# Design review of a nanobody against translation initiation factor IF-1

The target was translation initiation factor IF-1 from Candidatus Carsonella.

Target sequence: MKNNNTFEMEGIVINTMPNATFKIKLENGILINAFISGKIRKNFIKIMIGDKVKILMSDYDLTKGKIIHRI

Starting nanobody, numbered sequentially along the chain: QLQLVESGGGLVQPGGSLRLSCEASGFTVSSSLMAWYRQAPGKQRELVAFISRGGSKKYADSVKGRFTISRDNAKNTVYLQMNSLRPEDTAIYYCAKLSRISNRLAFAYWGKGTPVTVSS

Predicted starting complex, target first:
């Protein structure tokens, strides 16, 4: 109920960008930019090209997402 | 009952334009994640364009700059404007409502499709 304005998708990291930002190819073929979550940052998880990741996205903005989990 | 009815497909020459329409009933398009998909003979169905509840849009790389997704909330209708059509765009085009299951997008309701043929 609290997060009914968001959804999750899986994707592959295809490039890295400044400021802990990554270009992701989503499972539906769309490219987005994604930022790491605080949990990823706090646990010192390194996100690298080729990694499969879970992305949290907003129902309202399809241009960006948040990496919440490395699969 | 949810229903999606696509129209506007047809035969067009390369370089031509078509506008596809998708009239929805049983739900409100402005409150939904809506998409156009296409399926060419012998290929898998692929995403063409995606529009969010807030109106943000994303396109497949193969159609970027040529196709525009839009909606008319008063008519409860989603559109796909297709310009500079190429033979590679030949496919059956489907309108889709995407739904959330366990916080993931799942396959939604599909229309029956509208065929588009780009041929000289």
């Amino acid at each position: 109920m609290k997060n009914n304005n968001t959804f999750e998708m899986e994707g592959i990291v295809i490039n890295t960008m400044p400021n802990a930002t990554f270009k992701i190819k989503l499972e539906n073929g769309i490219l987005i930019n994604a930022f790491i979550s605080g949990k990823i940052r706090k646990n010192f998880i390194k996100i690298m090209i080729g990694d499969k990741v879970k992305i949290l996205m907003s129902d309202y903005d399809l241009t960006k997402g948040k990496i919440i989990h490395r699969i | 009952q949810l229903q999606l009815v696509e129209s506007g497909g047809g035969l067009v020459q390369p370089g031509g334009s078509l506008r596809l329409s998708c009239e929805a009933s049983g739900f409100t398009v402005s409150s939904s994640l809506m998409a156009w998909y296409r399926q060419a003979p012998g290929k898998q169905r692929e995403l063409v364009a995606f529009i969010s509840r807030g109106g943000s849009k994303k396109y497949a790389d193969s159609v970027k700059g040529r196709f525009t997704i839009s909606r008319d909330n008063a008519k409860n209708t989603v559109y796909l404007q297709m310009n500079s059509l190429r033979p590679e765009d030949t496919a059956i085009y489907y309108c889709a409502k995407l739904s959330r299951i366990s916080n993931r997008l799942a396959f939604a309701y599909w229309g029956k499709g509208t065929p588009v043929t780009v041929s000289s």

Nothing was tested at the bench, so every structure and every effect on binding described here is a computational prediction.

## CDR2 and CDR3 against the target's loops and acidic strand

Round 1 introduced G54K into the starting design and ranked worse. The binder's Gly54, in CDR2, had only grazed Asp59 and Tyr60 of the target. The lysine variant could not be placed reliably on the target. A long side chain may have suited this turn poorly, even with an acidic partner nearby.

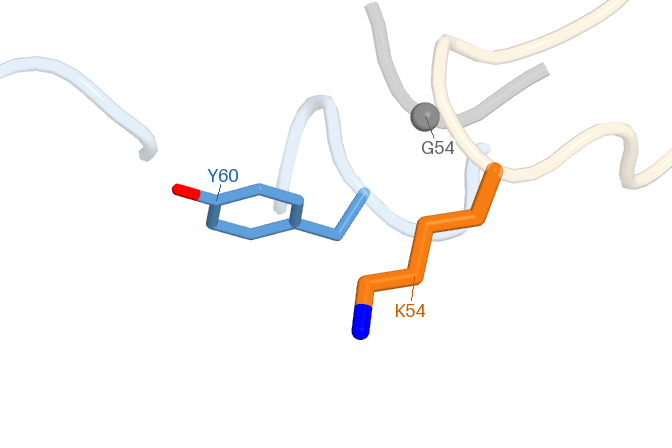
G54K beside target Tyr60, with the old residue in gray, the new one in orange and the target in blue. Throughout, dashed lines are the polar contacts of just the one model drawn; the text follows the consensus of the predictions, so the two can differ.

In round 2, S52Y together with N103V was computed to be unfavorable. The binder's Ser52 had hydrogen-bonded to the backbone of target Tyr60 and nestled against Tyr60 and Leu62, while Asn103 in CDR3 had held target Glu8 through a backbone pairing and a further hydrogen bond. No dependable complex emerged, and the cost could not be assigned to either substitution.

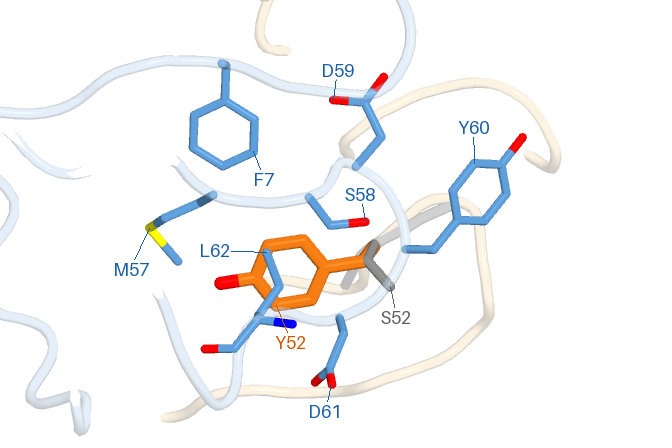
S52Y, overlaid on the earlier design's pose, with target Phe7 and the stretch from Met57 to Leu62.

Round 3, R100E, was predicted to weaken binding greatly. Arg100 in CDR3 had formed a salt bridge with target Asp59, lain against Phe7 and hydrogen-bonded to the backbone of Asn4 and Thr6. The variant's position was uncertain, but the chemistry suggested a cause: glutamate cannot donate hydrogen bonds to backbone carbonyls, and it would bring a like charge toward the aspartate.

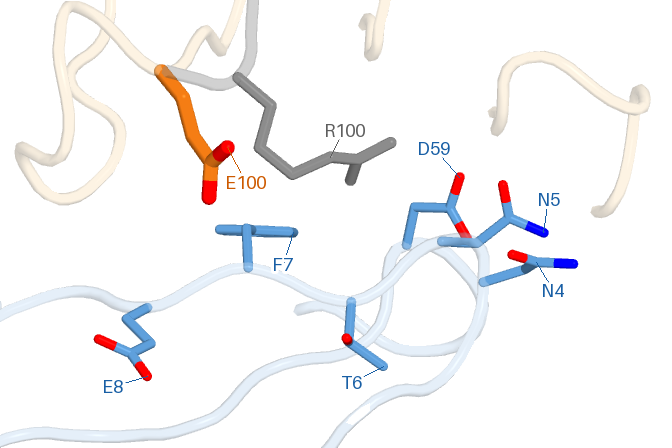
R100E among target Asn4, Thr6, Phe7 and Asp59.

The pair N103S and R104P ranked worse in round 4. Next to Asn103 and its bonds to target Glu8, the binder's Arg104 had rested on Glu8 and Glu10 and made salt bridges with Glu10 and Glu27. Proline removed that charge and may also have constrained the loop, although no trustworthy structure was available to separate the two substitutions.

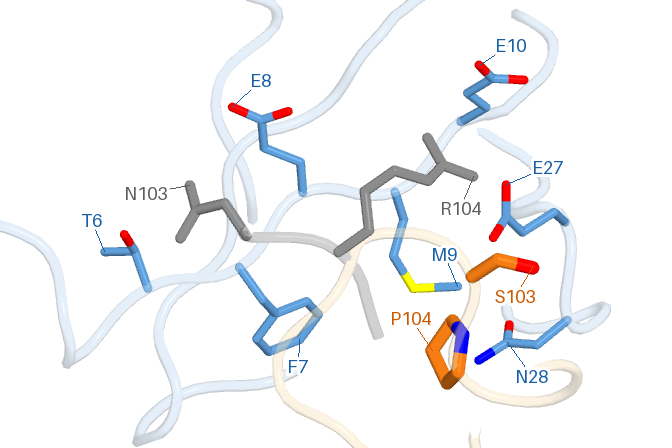
N103S and R104P, overlaid on the earlier design's pose, near target Glu8, Glu10 and Glu27.

Round 5 tested R104Y alone, which was predicted to be deleterious. Tyrosine offered a large surface but could not replace the arginine's salt bridges to target Glu10 and Glu27, and the variant settled into no clear binding mode. This acidic patch appeared to want charge more than bulk.

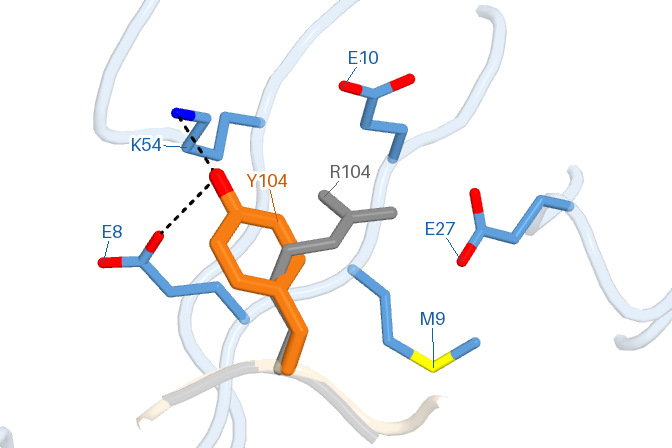
R104Y with target Glu8, Glu10, Glu27 and Lys54.

S52I, in round 6, was expected to reduce affinity. It exchanged the small hydroxyl that had reached the backbone of target Tyr60 for a branched hydrocarbon. The new contacts could not be established, but crowding against target Tyr60 and Leu62 was a plausible cause, and one that would also apply to tyrosine at this position.

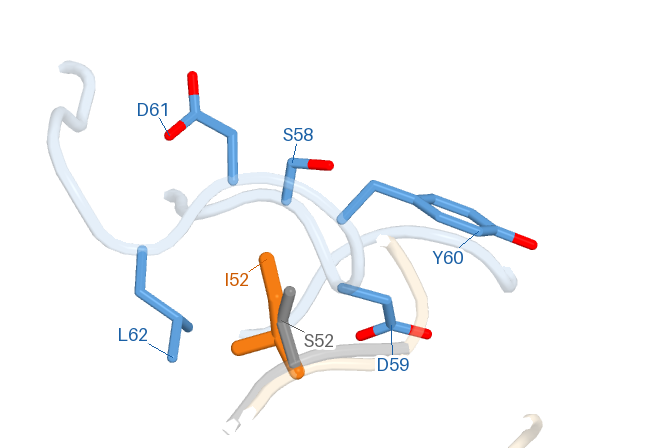
S52I, overlaid on the earlier design's pose, beside target Asp59, Tyr60 and Leu62.

Round 7 combined R53Y with S56I and was computed to be unfavorable. Arg53 in CDR2 had engaged target Asp59 through both a salt bridge and a backbone pairing, and had hydrogen-bonded to Asn5 and Tyr60. The binder's Ser56 had bonded to the backbone of target Tyr60 and Leu62. The variant, which lacked a convincing placement, gave up a charge at one position and a hydroxyl at the other, and either loss could have mattered.

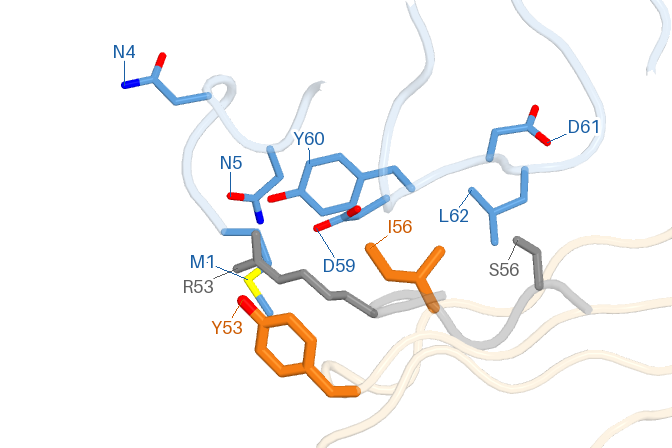
R53Y and S56I with target Asn5, Asp59, Tyr60 and Leu62.

With R104G, round 8 also ranked worse than the running best. Glycine left nothing to pair with target Glu10 and Glu27 and may have loosened CDR3. The geometry of the complex stayed unresolved, but a cost from both glycine and tyrosine pointed to the missing arginine as the common factor.

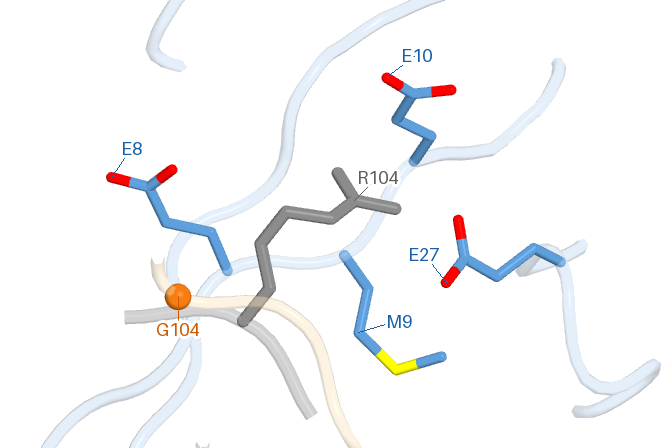
R104G, overlaid on the earlier design's pose, facing target Glu8, Met9, Glu10 and Glu27.

In round 9, G54S and N103G were predicted to weaken binding. The first added a small side chain where the binder had skimmed target Asp59 and Tyr60, and the second removed one that had touched Glu8. Glycine could in principle have kept the backbone pairing with that glutamate, but the modelled complex was too uncertain to show whether it did.

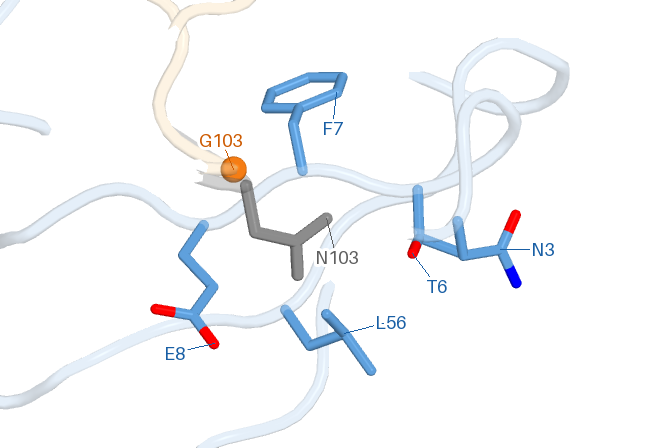
N103G near target Thr6, Phe7 and Glu8.

Round 10 paired G54L with R100N, a combination predicted to be deleterious. Leucine added bulk to the CDR2 turn near target Tyr60. Asparagine was uncharged and probably too short to span target Asp59, Phe7 and the nearby backbone as Arg100 had. No reliable arrangement was found, and the starting design remained the running best.

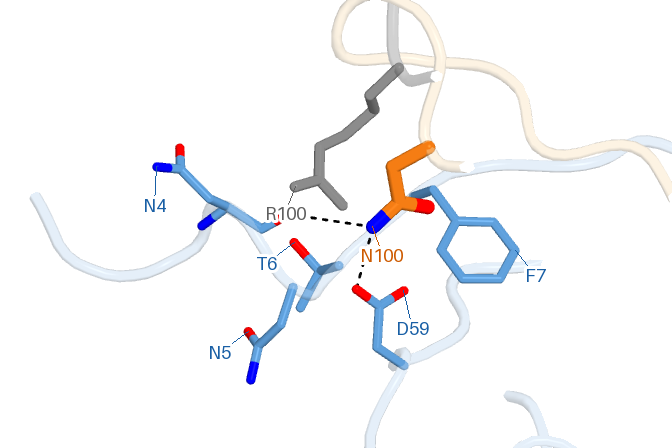
R100N with target Asn4, Thr6, Phe7 and Asp59.

## The far end of CDR2, near target Ile30 and Leu62

K57A, the substitution in round 11, ranked better and became the running best. Neither lysine nor alanine at this CDR2 position kept a steady contact with the target. Elsewhere, the binder's Asn103 lost a hydrogen bond to target Glu8 while retaining its backbone pairing. The contacts did not explain the gain.

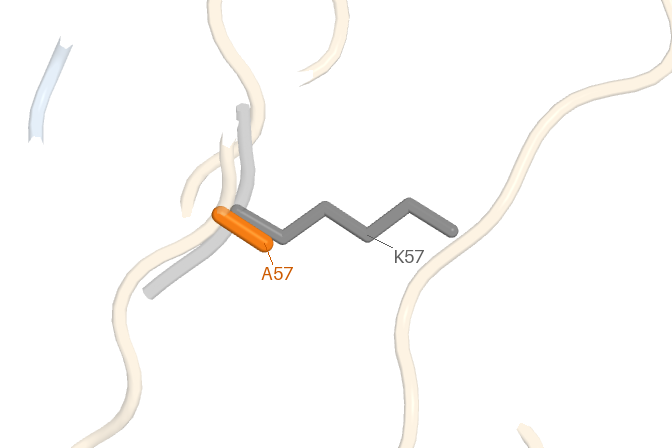
K57A, with no target residue close enough to be drawn.

Round 12 added Y59N to the Ala57 design and was computed to be unfavorable. Tyrosine and asparagine alike made only glancing contact with target Ile30, and the binder's Ser56 gained contact with target Asp61 and Leu62. Nothing in these changes accounted for the decline.

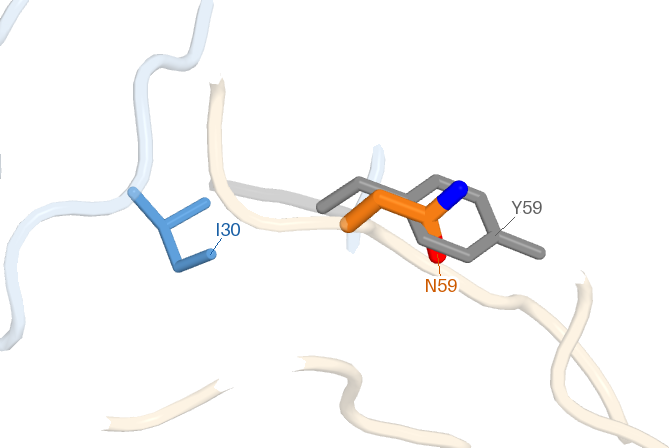
Y59N next to target Ile30.

In round 13, S56I with S102L was expected to reduce affinity sharply. The binder's Ser56 had hydrogen-bonded to the backbone of target Leu62, whereas Ser102 in CDR3 had no lasting partner. The variant could not be positioned with confidence. Loss of the Ser56 hydroxyl was a reasonable suspect, as in round 7, but S56I was never tested alone.

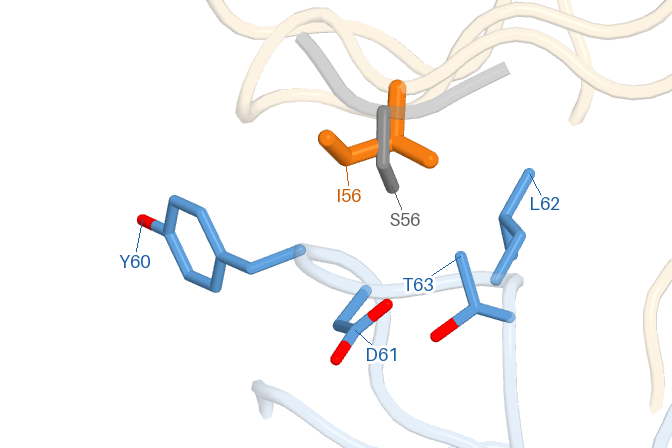
S56I beside target Tyr60, Asp61, Leu62 and Thr63.

K58W and R104Y ranked far worse in round 14. The binder's Lys58 had lain against target Ile30 and Leu62 and hydrogen-bonded to the backbone of Leu31, a role suited to a flexible hydrocarbon chain with a polar tip. Arg104 of the binder had paired with target Glu10. Since R104Y had already been costly alone and no credible complex was obtained, the tryptophan's share remained unclear.

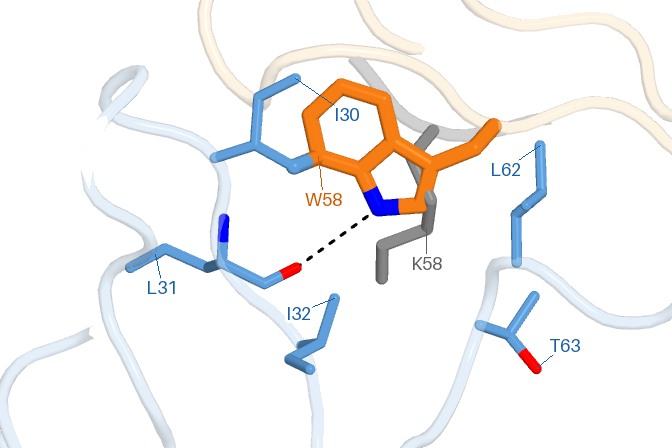
K58W among target Ile30, Leu31, Ile32 and Leu62.

## Around target Phe7, Glu8 and the Asp59 loop

Round 15 brought together S52I and N103R, which were predicted to be strongly deleterious. At stake were the close fit of binder Ser52 against target Tyr60 and Leu62 and the backbone pairing of binder Asn103 with target Glu8. The variant had no well-defined position on the target. A positive charge near Glu8 evidently did not rescue an isoleucine that had been unfavorable by itself.

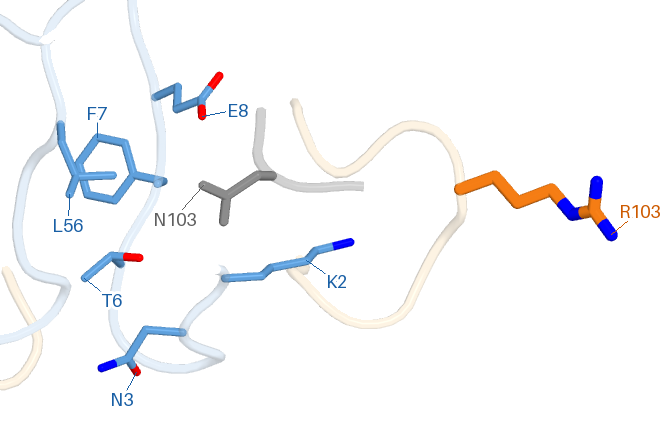
N103R, overlaid on the earlier design's pose, near target Lys2, Thr6, Phe7 and Glu8.

In round 16, S52G and L98R were predicted to strengthen binding, and both were carried forward. Leu98 in CDR3 had made no steady contact, but Arg98 formed a salt bridge with target Asp59, lay against Phe7 and hydrogen-bonded to the backbone of Asn4 and Thr6. These were the partners that the binder's Arg100 had used in the starting design.

Gly52 gave up the serine's hydrogen bond and only brushed the target loop, while the binder's Gly54 gained a backbone pairing with target Tyr60. Among other shifts, binder Leu105 reached target Met9, Asn103 regained its extra bond to target Glu8, and Arg104 lost its salt bridge to target Glu10. The new arginine seemed the likelier source of the gain, though this round did not isolate it.

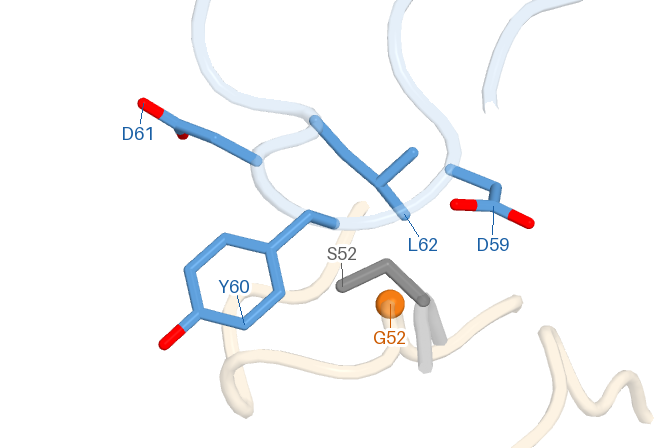
S52G beside target Asp59, Tyr60, Asp61 and Leu62.

Round 17, Y59L with N103S, was computed to be favorable and gave the new running best. The binder's Leu59 touched target Ile30 as lightly as the tyrosine had. Ser103 kept the backbone pairing with target Glu8 but dropped the asparagine's additional hydrogen bond, suggesting that this bond was dispensable. Elsewhere, framework Leu47 came to rest on target Glu27 and made a backbone hydrogen bond to Asn28, binder Phe50 met target Phe7, and Arg104 lost its salt bridge to target Glu27. The benefit may have come from this resettling, and neither substitution could be credited alone.

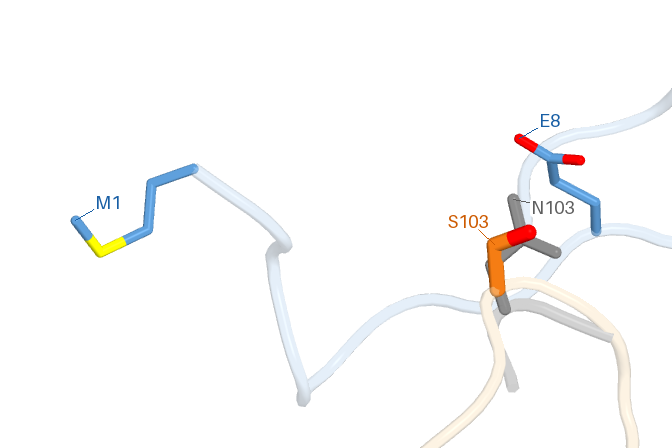
N103S with target Met1 and Glu8.

R98F, in round 18, was predicted to weaken binding substantially. Phenylalanine held no steady contact with the target, so the arginine's links to Asp59, Phe7 and the backbone of Asn4 and Thr6 all disappeared. New hydrogen bonds from binder Arg53 to target Asn5 and from binder Ser103 to target Glu8 did not compensate. With neither leucine nor phenylalanine engaging it, this site appeared to need arginine's reach, charge and hydrogen-bond donors.

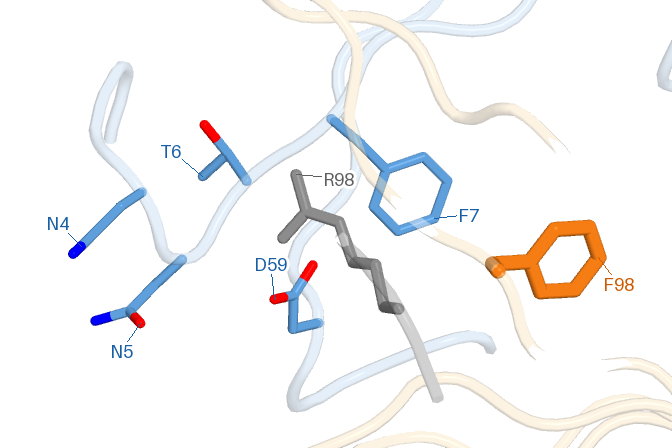
R98F with target Asn4, Thr6, Phe7 and Asp59.

Round 19 combined S56T and R100P, which were predicted to be neutral, so the running best was unchanged. Thr56 preserved the hydrogen bond to the backbone of target Leu62 and added contact with Thr63. Pro100 still touched target Asn4 but lost the hydrogen bond to its backbone and the salt bridge to Asp59. Arg100 may have mattered less once Arg98 served the same site, and proline, unlike the glutamate of round 3, brought no repelling charge. Alternatively, the two substitutions may have offset each other.

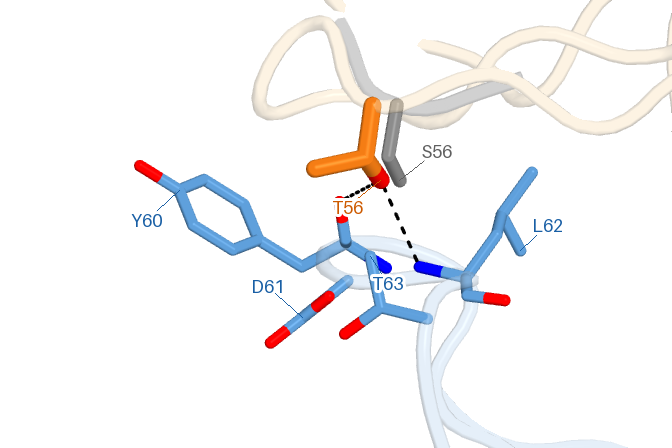
S56T beside target Tyr60, Asp61, Leu62 and Thr63.

## The whole interface

The best design in the series was that of round 17, carrying S52G, K57A, Y59L, L98R and N103S. It ranked far better than the start, although its interface was predicted with only moderate confidence.

Final sequence: QLQLVESGGGLVQPGGSLRLSCEASGFTVSSSLMAWYRQAPGKQRELVAFIGRGGSAKLADSVKGRFTISRDNAKNTVYLQMNSLRPEDTAIYYCAKRSRISSRLAFAYWGKGTPVTVSS

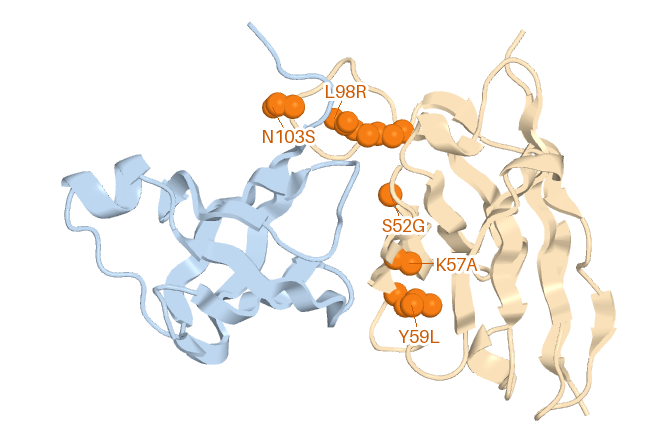
The final complex, with the target in pale blue, the binder in pale orange and the side chains that differ from the start as orange spheres.

Above all, the predictions favored arginines facing the target's acidic residues. In the final model, binder Arg53, Arg98 and Arg100 converged on target Asp59, and binder Arg104 paired with target Glu10. Single substitutions gave the clearest support to Arg98, which also reached target Phe7 and the nearby backbone, and to Arg104. Position 100 looked more flexible in its requirements when Arg98 was present.

Along the target loop from Tyr60 to Leu62, the predictions favored small binder residues: glycine or serine at 52, glycine at 54, and serine or threonine at 56. Binder positions 103 and 105 paired with the backbone of target Glu8, and serine was sufficient at 103. The target's hydrophobic patch of Phe7, Met9, Ile30 and Leu62 was covered by binder Leu33, Leu47, Phe50, Lys58 and Leu105, although none of these was varied alone. Alanine at binder position 57 was preferred to lysine for reasons the contacts did not reveal, and leucine at 59 was favored only as part of a pair.

The predictions argued against bulky side chains at binder positions 52 and 54, asparagine at 59, an acidic residue at 100, and giving up the arginine at 98 or 104, even for a large aromatic ring.